The surface of SdhE that this nanobody covers is a mostly greasy patch bordered by charge. The target, the FAD assembly factor SdhE from Hyphomicrobiales, offers W23, R28, L32, I33 and G36 from its helices, then I68, S69, R87, H90 and L91, and finally a loop running from G93 to A98. The structures and outcomes described here were all computed, not measured; they are plausible predictions from a structural model that nobody has yet verified.

Target, SdhE: MSGLTRSSDGLDERRRRILFRAWHRGMREMDLILGGFANVEIETLSDAELDAFEALLEPDDQKVFSWISASEPTPAEFDTPLFRKIRDFHLSGRGLPA

Starting nanobody: QVQLVESGGGLVQPGGSLRLSCAASGILFNAFAVGWYRQAPGKQRELVARSRIIGPPEYADSVKGRFTISRDNDKSTVYLQMNSLKPEDTAVYYCNIYYRNPSTGRTEESWGQGTQVTVSS

Here is the predicted structure of the unmutated complex.
């Protein structure tokens, strides 16, 4: 299977599950924020980044959104390099097509 | 490709106001970014205002403090409130949206047909 030519093909089971969960939130903004990031970055995340991503999927979506949007401070346990990578991804507009 | 429908353009005196609308037909729920561009005769299309999922709206320097981008999710509509209009604002204004196509999973771009704004002394 050729690795990087299709969105979810060539992903291991863990990454496929994270990708699925990222797109199936209960909040539209969180679908776009997490799913949009995962579509581009999931294949290249380190194991530590995957751990942080899975942890970020557990809190209430409205709370996570408040942290990402900076309307509330991010708790220290969730203020990881991955969290900052997600936030910077959307602030910079990198997920937008050419 | 999804079509956007702009309205609210027209003829206005300098110092006047207009509010442009862009009907996004339900794709606003899938939008990563929404924006307004304009193109005056003989000039290239330029960004006027853009709003992303997070972060503050972005404005062209020439319109800061006079124009405000907003959205109404219930009406699936993006707005551009234009105050203190000047003759230099005369242009065709285009709505633009970057959204996730649910059928393909890809981020796509769509443009409206444009609405004319004329600021005439």
């Amino acid at each position: 299977m050729s690795g990087l030519t299709r969105s979810s093909d060539g992903l291991d089971e863990r990454r496929r599950r994270i990708l699925f969960r990222a797109w199936h939130r209960g909040m539209r903004e969180m679908d776009l924020i997490l799913g949009g990031f995962a579509n581009v970055e999931i294949e290249t995340l380190s194991d530590a980044e995957l751990d942080a991503f899975e942890a970020l999927l557990e809190p209430d979506d409205q709370k996570v959104f408040s942290w990402i949007s900076a309307s509330e401070p991010t708790p220290a346990e969730f203020d990881t390099p991955l969290f900052r990578k997600i936030r910077d991804f959307h602030l910079s507009g990198r997920g937008l097509p050419a | 490709q999804v079509q956007l429908v702009e309205s609210g353009g027209g003829l206005v005196q300098p110092g006047g106001s207009l509010r442009l609308s862009c009907a996004a037909s339900g794709i606003l729920f899938n939008a990563f970014a929404v924006g307004w561009y304009r193109q005056a005769p003989g000039k290239q299309r330029e960004l006027v205002a853009r709003s992303r999922i997070i972060g503050p709206p972005e404005y062209a320097d020439s319109v800061k403090g006079r124009f405000t981008i907003s959205r109404d999710n219930d009406k699936s509509t993006v707005y551009l409130q234009m105050n203190s209009l000047k003759p230099e604002d005369t242009a065709v204004y285009y709505c633009n949206i970057y959204y996730r196509n649910p059928s393909t999973g890809r981020t796509e771009e769509s443009w409206g047909q444009g609405t004319q704004v004329t600021v005439s002394s």

Residues are numbered sequentially along each chain shown, not by an antibody scheme. In the starting model, binder F29 and F32 in CDR1 sat against target R28 and the L32/G36/L96 surface. In CDR2, R52 lay on G93, I53 on L32 and I33, and I54 in a pocket lined by I68, S69, R87, H90 and L91. In CDR3, Y98 covered L96 and P97, R100 covered W23, and T107 touched P97.

## Mutant 1: Y98L + G105I

Changing Y98 to leucine and G105 to isoleucine, both in CDR3, gave a poorer predicted binder, so the parent sequence stayed as it was. Y98 had rested on target L96 and P97, while G105 only grazed N39. The model could not place the mutant reliably, so its new contacts are unknown. Losing the aromatic ring over the proline may have contributed, but the two changes were not separated.

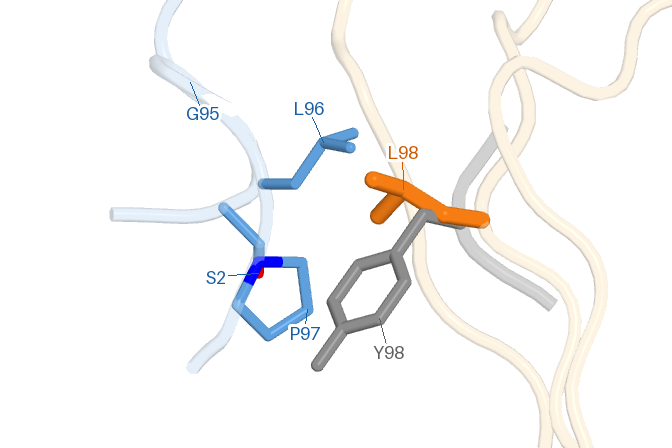
Close-up of the Y98L change, with the old side chain in gray, the new one in orange and target residues S2, G95, L96 and P97 in blue. Each close-up shows one of several predicted models, with close polar atoms joined by dashes; the text follows the consensus of the predictions, so the two can differ.

## Mutant 2: G55S + Y98L + R100T

This mutant combined G55S in CDR2 with Y98L and R100T in CDR3, and its predicted affinity fell far below that of the parent sequence, which was kept. G55 had brushed target L91, Y98 had covered L96 and P97, and R100 had lain across W23. None of the replacements could be placed dependably. Threonine is much shorter than arginine, so it probably covers less of W23, though the drop belongs to all three changes together.

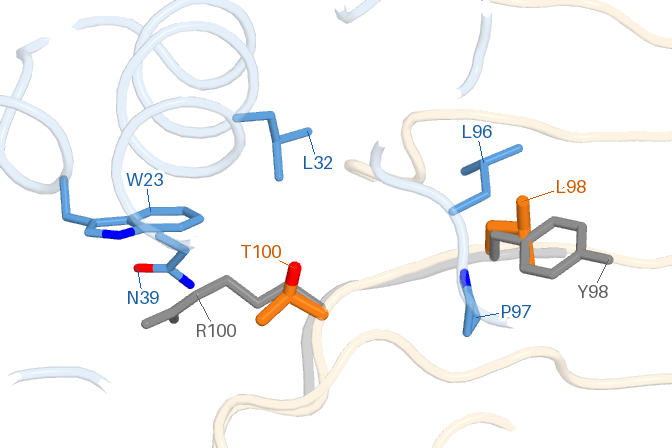
Close-up of R100T and Y98L, laid onto the earlier design's pose, with target residues W23, L32, N39, L96 and P97.

## Mutant 3: F29Y + E108M

With F29Y in CDR1 and E108M in CDR3, the mutant was a much poorer predicted binder, and neither change was kept. F29 had sat against target R28, and E108 had made slight contact with P97. The modelled pose was too uncertain to show what replaced those contacts. Tyrosine differs from phenylalanine by only a hydroxyl, and the contacts do not explain so large a drop.

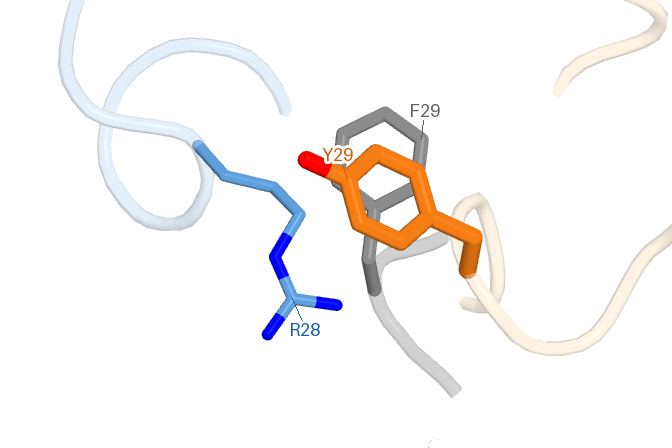
Close-up of the F29Y change beside target residue R28.

## Mutant 4: R52L + G55K + E108L

Here two CDR2 changes, R52L and G55K, were joined by E108L in CDR3. Predicted affinity dropped sharply and the parent sequence was retained. R52 had lain on target G93, G55 had skimmed L91, and E108 had lightly touched P97. Two charges were removed and one was added at once, without a trustworthy pose for the result. The contacts do not single out a cause.

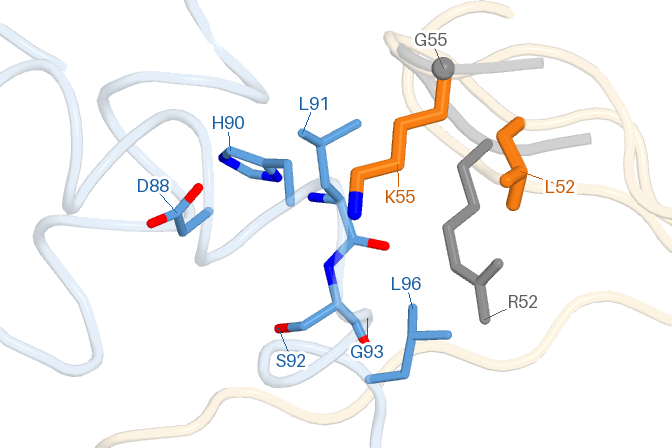
Close-up of R52L and G55K, laid onto the earlier design's pose, with target residues D88, H90, L91, S92, G93 and L96.

## Mutant 5: F29S + F32L + I53L

F29S and F32L in CDR1, together with I53L in CDR2, made a poorer predicted binder, and the parent sequence carried on unchanged. This time the contacts could be read. S29 kept only a light touch on target R28 and L32, whereas F29 had rested firmly on R28. L32 of the binder still met L32 of the target but lost G36 and L96. L53 held the same two neighbors as I53, target L32 and I33, and R100 picked up a contact with target L32. The likeliest weakness is at position 32, where leucine is smaller than phenylalanine and covered less, but the model did not test it alone.

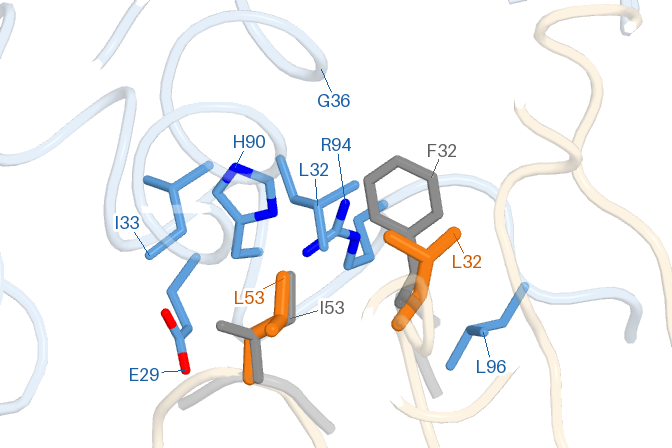
Close-up of F32L and I53L, with target residues E29, L32, I33, G36, H90, R94 and L96.

## Mutant 6: F32Y + R52W + G55R

Changing F32 to tyrosine in CDR1, and R52 to tryptophan and G55 to arginine in CDR2, produced a far poorer predicted binder. The parent sequence was kept. F32 had filled the space against target L32, G36 and L96; R52 had lain on G93 and G55 had grazed L91. No new contacts could be read with confidence. Tyrosine's hydroxyl may suit that nonpolar surface badly, but two bulky CDR2 replacements came with it.

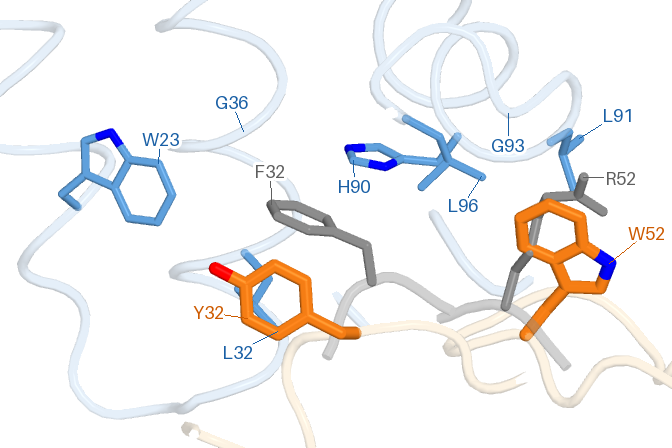
Close-up of F32Y and R52W, laid onto the earlier design's pose, with target residues W23, L32, G36, H90, L91, G93 and L96.

## Mutant 7: I53T + I54Y + G105Y

This mutant carried I53T and I54Y in CDR2 and G105Y in CDR3. Its predicted affinity was far lower, so all three changes were dropped. I53 had rested on target L32 and I33, I54 had filled the pocket of I68, S69, R87, H90 and L91, and G105 had barely reached N39. The replacements had no dependable placement. Both CDR2 changes put hydroxyl groups where greasy side chains had been, which probably fits this nonpolar surface less well.

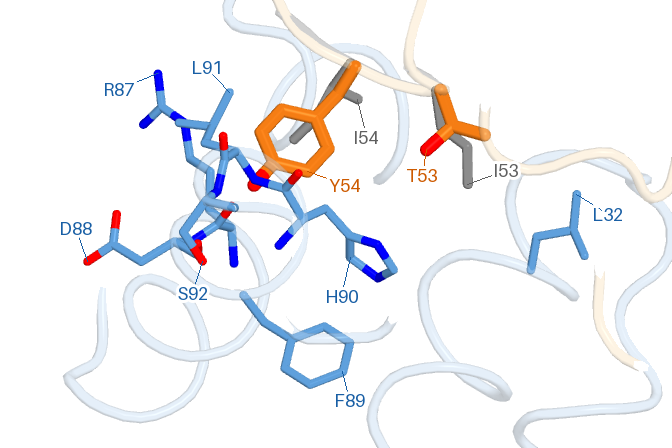
Close-up of I54Y and I53T, laid onto the earlier design's pose, with target residues L32, R87, D88, F89, H90, L91 and S92.

## Mutant 8: R52L + I53A

Two neighboring CDR2 changes, R52L and I53A, gave a much poorer predicted binder than the parent sequence, which remained in place. R52 had lain on target G93, and I53 had covered L32 and I33. Again the model offered no trustworthy view of the new contacts. Alanine is much smaller than isoleucine and would be expected to bury less of target L32 and I33, although R52L changed at the same time.

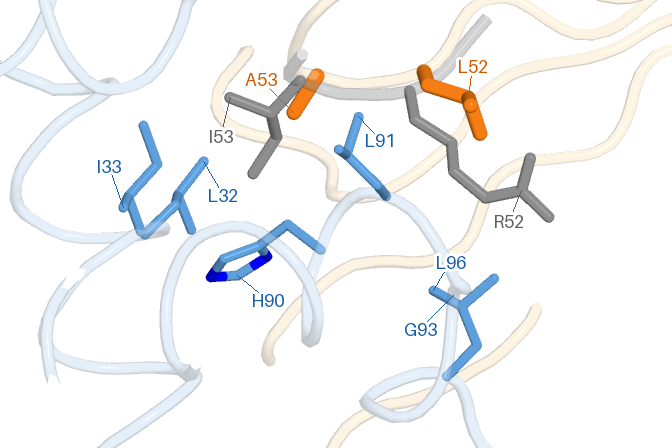
Close-up of R52L and I53A, laid onto the earlier design's pose, with target residues L32, I33, H90, L91, G93 and L96.

## Mutant 9: F29D + F32I

F29D and F32I, both in CDR1, led to a large fall in predicted affinity, and neither was carried forward. F29 had sat on target R28, and F32 on L32, G36 and L96. An acid facing R28 looks favorable on charge alone, yet the pair fared badly and its pose was unreliable. One possible reason is that isoleucine lacks the broad, flat ring that F32 had laid on the target.

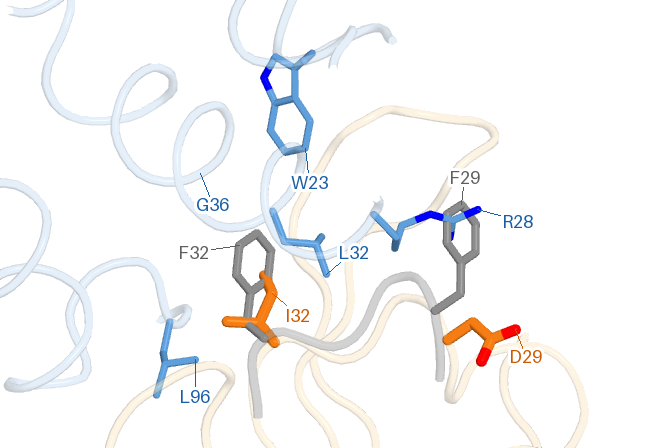
Close-up of F32I and F29D, with target residues W23, R28, L32, G36 and L96.

## Mutant 10: Y98V + R100V + E108W

Three CDR3 changes, Y98V, R100V and E108W, made a far poorer predicted binder, leaving the parent sequence as it was. Y98 had covered target L96 and P97, R100 had covered W23, and E108 had touched P97 lightly. The new side chains could not be positioned with confidence. Valine is much smaller than either tyrosine or arginine, so both contacts were probably reduced; the part played by tryptophan at 108 is unknown.

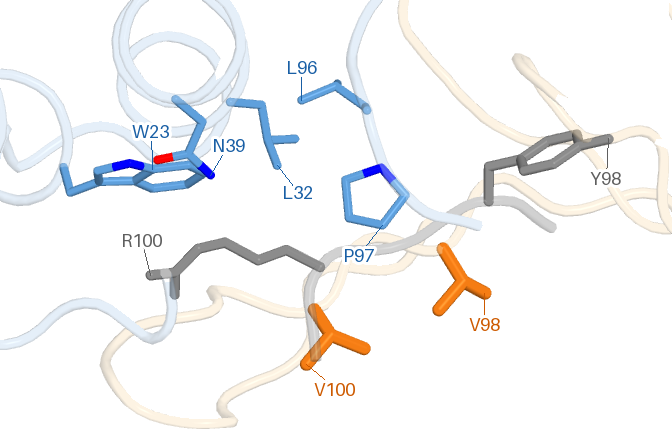
Close-up of R100V and Y98V, with target residues W23, L32, N39, L96 and P97.

## Mutant 11: F29L + E108K

With F29L in CDR1 and E108K in CDR3, predicted affinity again fell a long way, and the parent sequence was kept. F29 had rested on target R28, and E108 had only a slight contact with P97. Leucine gave up the ring and lysine reversed the charge, but the modelled pose was too uncertain to show which mattered. The contacts leave the size of the drop unexplained.

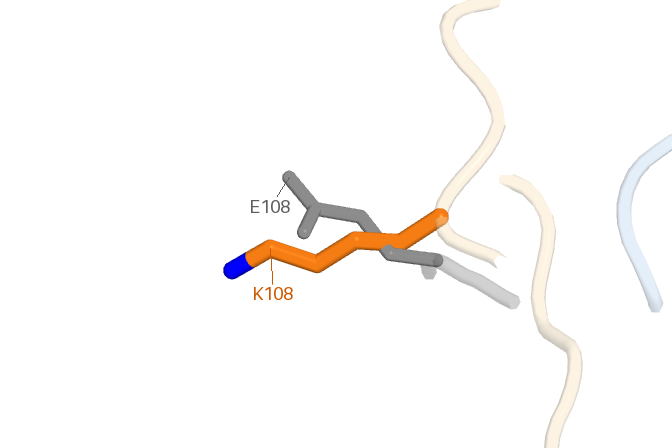
Close-up of the E108K change, laid onto the earlier design's pose, with no target residue close enough to be drawn.

## Mutant 12: F29S + R52L

F29S in CDR1 and R52L in CDR2 together gave a better predicted binder, and both changes were carried into a new parent sequence. S29 still lay against target R28 and now formed a hydrogen bond to it. L52 exchanged R52's contact with G93 for light touches on H90, L91, G93 and L96. A small polar side chain may suit R28 better than a greasy ring. Each change had appeared earlier in a poorer mutant with other partners, so the gain belongs to the pair.

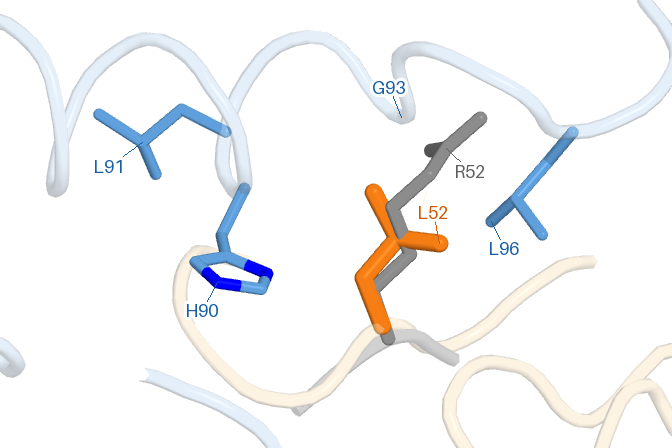
Close-up of the R52L change, with target residues H90, L91, G93 and L96.

## Mutant 13: R106I + T107P

In CDR3, R106I and T107P left predicted affinity about level with the new parent sequence, and neither was adopted. In that parent's model, R106 lay on target T5 and T107 lightly touched S2 and L4. I106 lost its hold on the target, while P107 settled on L4 and T5. Y98 also gained L4 and E109 gained P97, but F32 lost G36. Contacts gained and lost may simply have balanced.

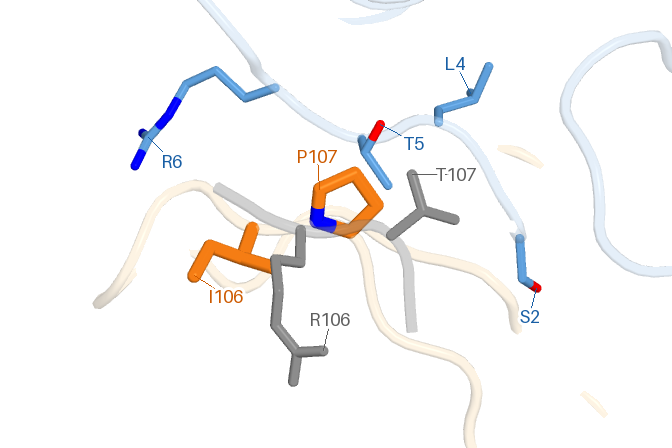
Close-up of T107P and R106I, with target residues S2, L4, T5 and R6.

## Mutant 14: N30Y + F32H

Two CDR1 changes, N30Y and F32H, made a much poorer predicted binder, so the parent sequence stood. N30 had only brushed target L32, whereas F32 had covered L32, G36 and L96. The mutant's contacts could not be read reliably. Histidine keeps an aromatic ring but is more polar than phenylalanine, a likely drawback on this greasy surface, though N30Y may also have done harm.

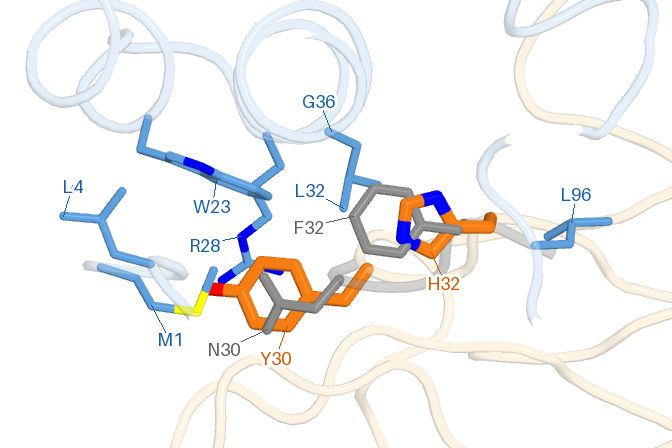
Close-up of F32H and N30Y, with target residues M1, L4, W23, R28, L32, G36 and L96.

## Mutant 15: E58Q + T107P + E109I

Combining E58Q in CDR2 with T107P and E109I in CDR3 raised predicted affinity, and all three changes joined the parent sequence. I109 now rested on target L96 and P97, where E109 had held no steady contact. Q58 just reached L91, while P107 lost T107's light touch on S2 and L4. Elsewhere, the side chain of Y37 formed a hydrogen bond to the backbone of P97 and lay against that residue, R50 gained L96, and Y98 lost P97. Replacing a charged side chain with a greasy one beside L96 and P97 plausibly helped, but the three changes were not separated.

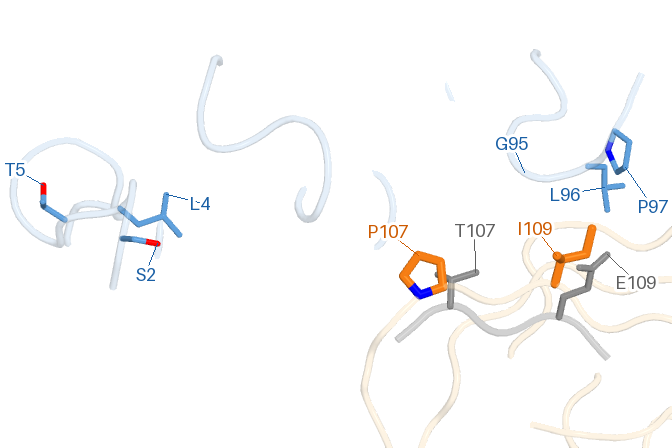
Close-up of T107P and E109I, with target residues S2, L4, T5, G95, L96 and P97.

## Mutant 16: S29G + G55D + R100K

S29G in CDR1, G55D in CDR2 and R100K in CDR3 gave a far poorer predicted binder, and the parent sequence was retained. The nanobody also shifted to a different pose. G29 lost the hydrogen bond S29 had made to target R28, and K100 lost R100's contact with W23. The D55 side chain gained a hydrogen bond to the backbone of R28 but came close to E29. Repulsion between those two acids may have offset the new bond.

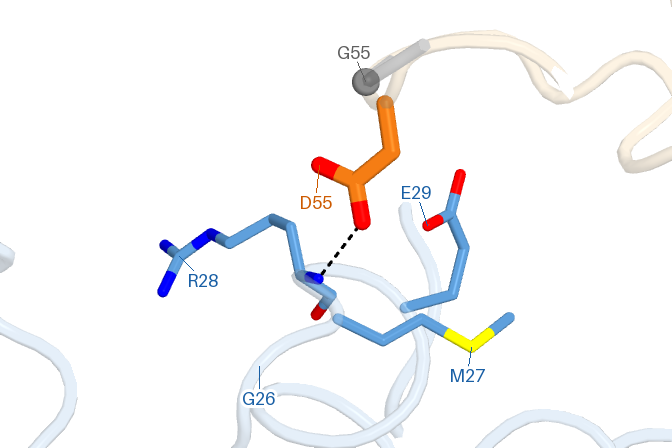
Close-up of the G55D change, with the old binder laid onto the new pose and target residues G26, M27, R28 and E29.

## Mutant 17: I54F + I109T

I54F in CDR2 and I109T in CDR3 produced a predicted binder about equal to the parent sequence, and neither change was kept. F54 held every contact I54 had made in the pocket of I68, S69, R87, H90 and L91, and added target I33. T109 lost I109's contacts with L96 and P97. I53 gained E29 but lost H90. Phenylalanine is larger yet still nonpolar, so its extra contact may have made up for the loss at 109.

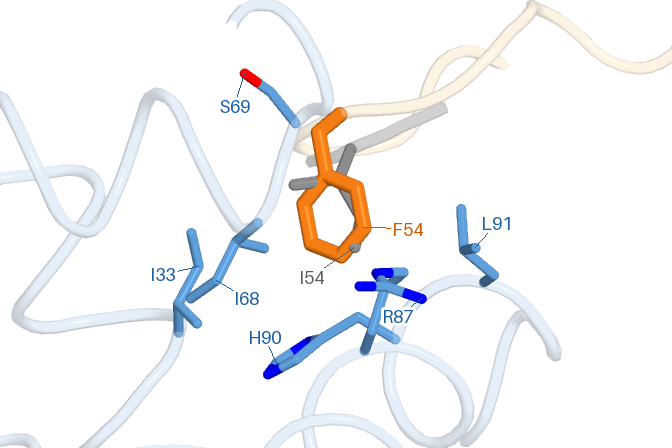
Close-up of the I54F change, with target residues I33, I68, S69, R87, H90 and L91.

## The best design and what the target wants

The best design was mutant 15, which carries F29S, R52L, E58Q, T107P and E109I. It was a far better predicted binder than the starting nanobody, with a moderately confident modelled interface.

Final nanobody: QVQLVESGGGLVQPGGSLRLSCAASGILSNAFAVGWYRQAPGKQRELVARSLIIGPPQYADSVKGRFTISRDNDKSTVYLQMNSLKPEDTAVYYCNIYYRNPSTGRPEISWGQGTQVTVSS

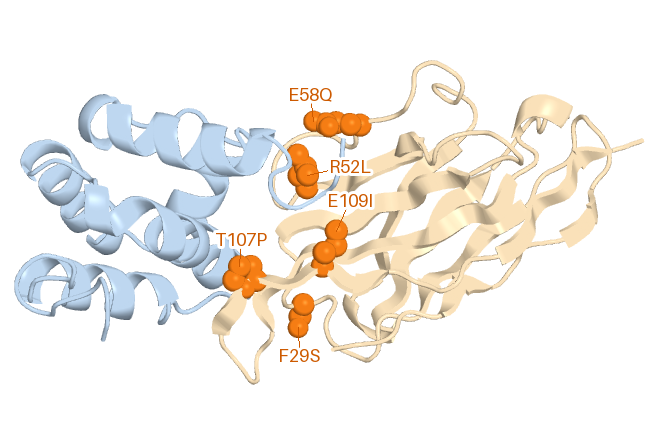
The whole final complex, with the target in pale blue, the binder in pale orange and the side chains that differ from the start as orange spheres.

The predictions favor a greasy center. Binder position 32 seems to want phenylalanine against target L32 and G36: leucine, tyrosine, isoleucine and histidine all appeared in poorer mutants, though never alone. Position 53 favors isoleucine, with threonine and alanine best avoided; leucine kept the main contacts but was not tested by itself. Position 54 needs a nonpolar side chain for the pocket around I68 and L91. Isoleucine served well and phenylalanine looked tolerable, while tyrosine appeared only in a much poorer mutant.

At the edges, serine at 29 can hydrogen-bond to target R28, and leucine at 52 worked alongside it, but neither has been shown to help alone. In CDR3, the predictions favor keeping Y98 over the G95 to L96 stretch and R100 on W23, since no mutant that replaced either did well. Isoleucine at 109 adds greasy contact with L96 and P97, though its own contribution remains uncertain.

It also seems wise to leave G55 alone, because serine, lysine, arginine and aspartate there all came with large predicted losses, and an acid risks sitting near E29. E108 deserves the same caution: its replacements fared badly, but always in company.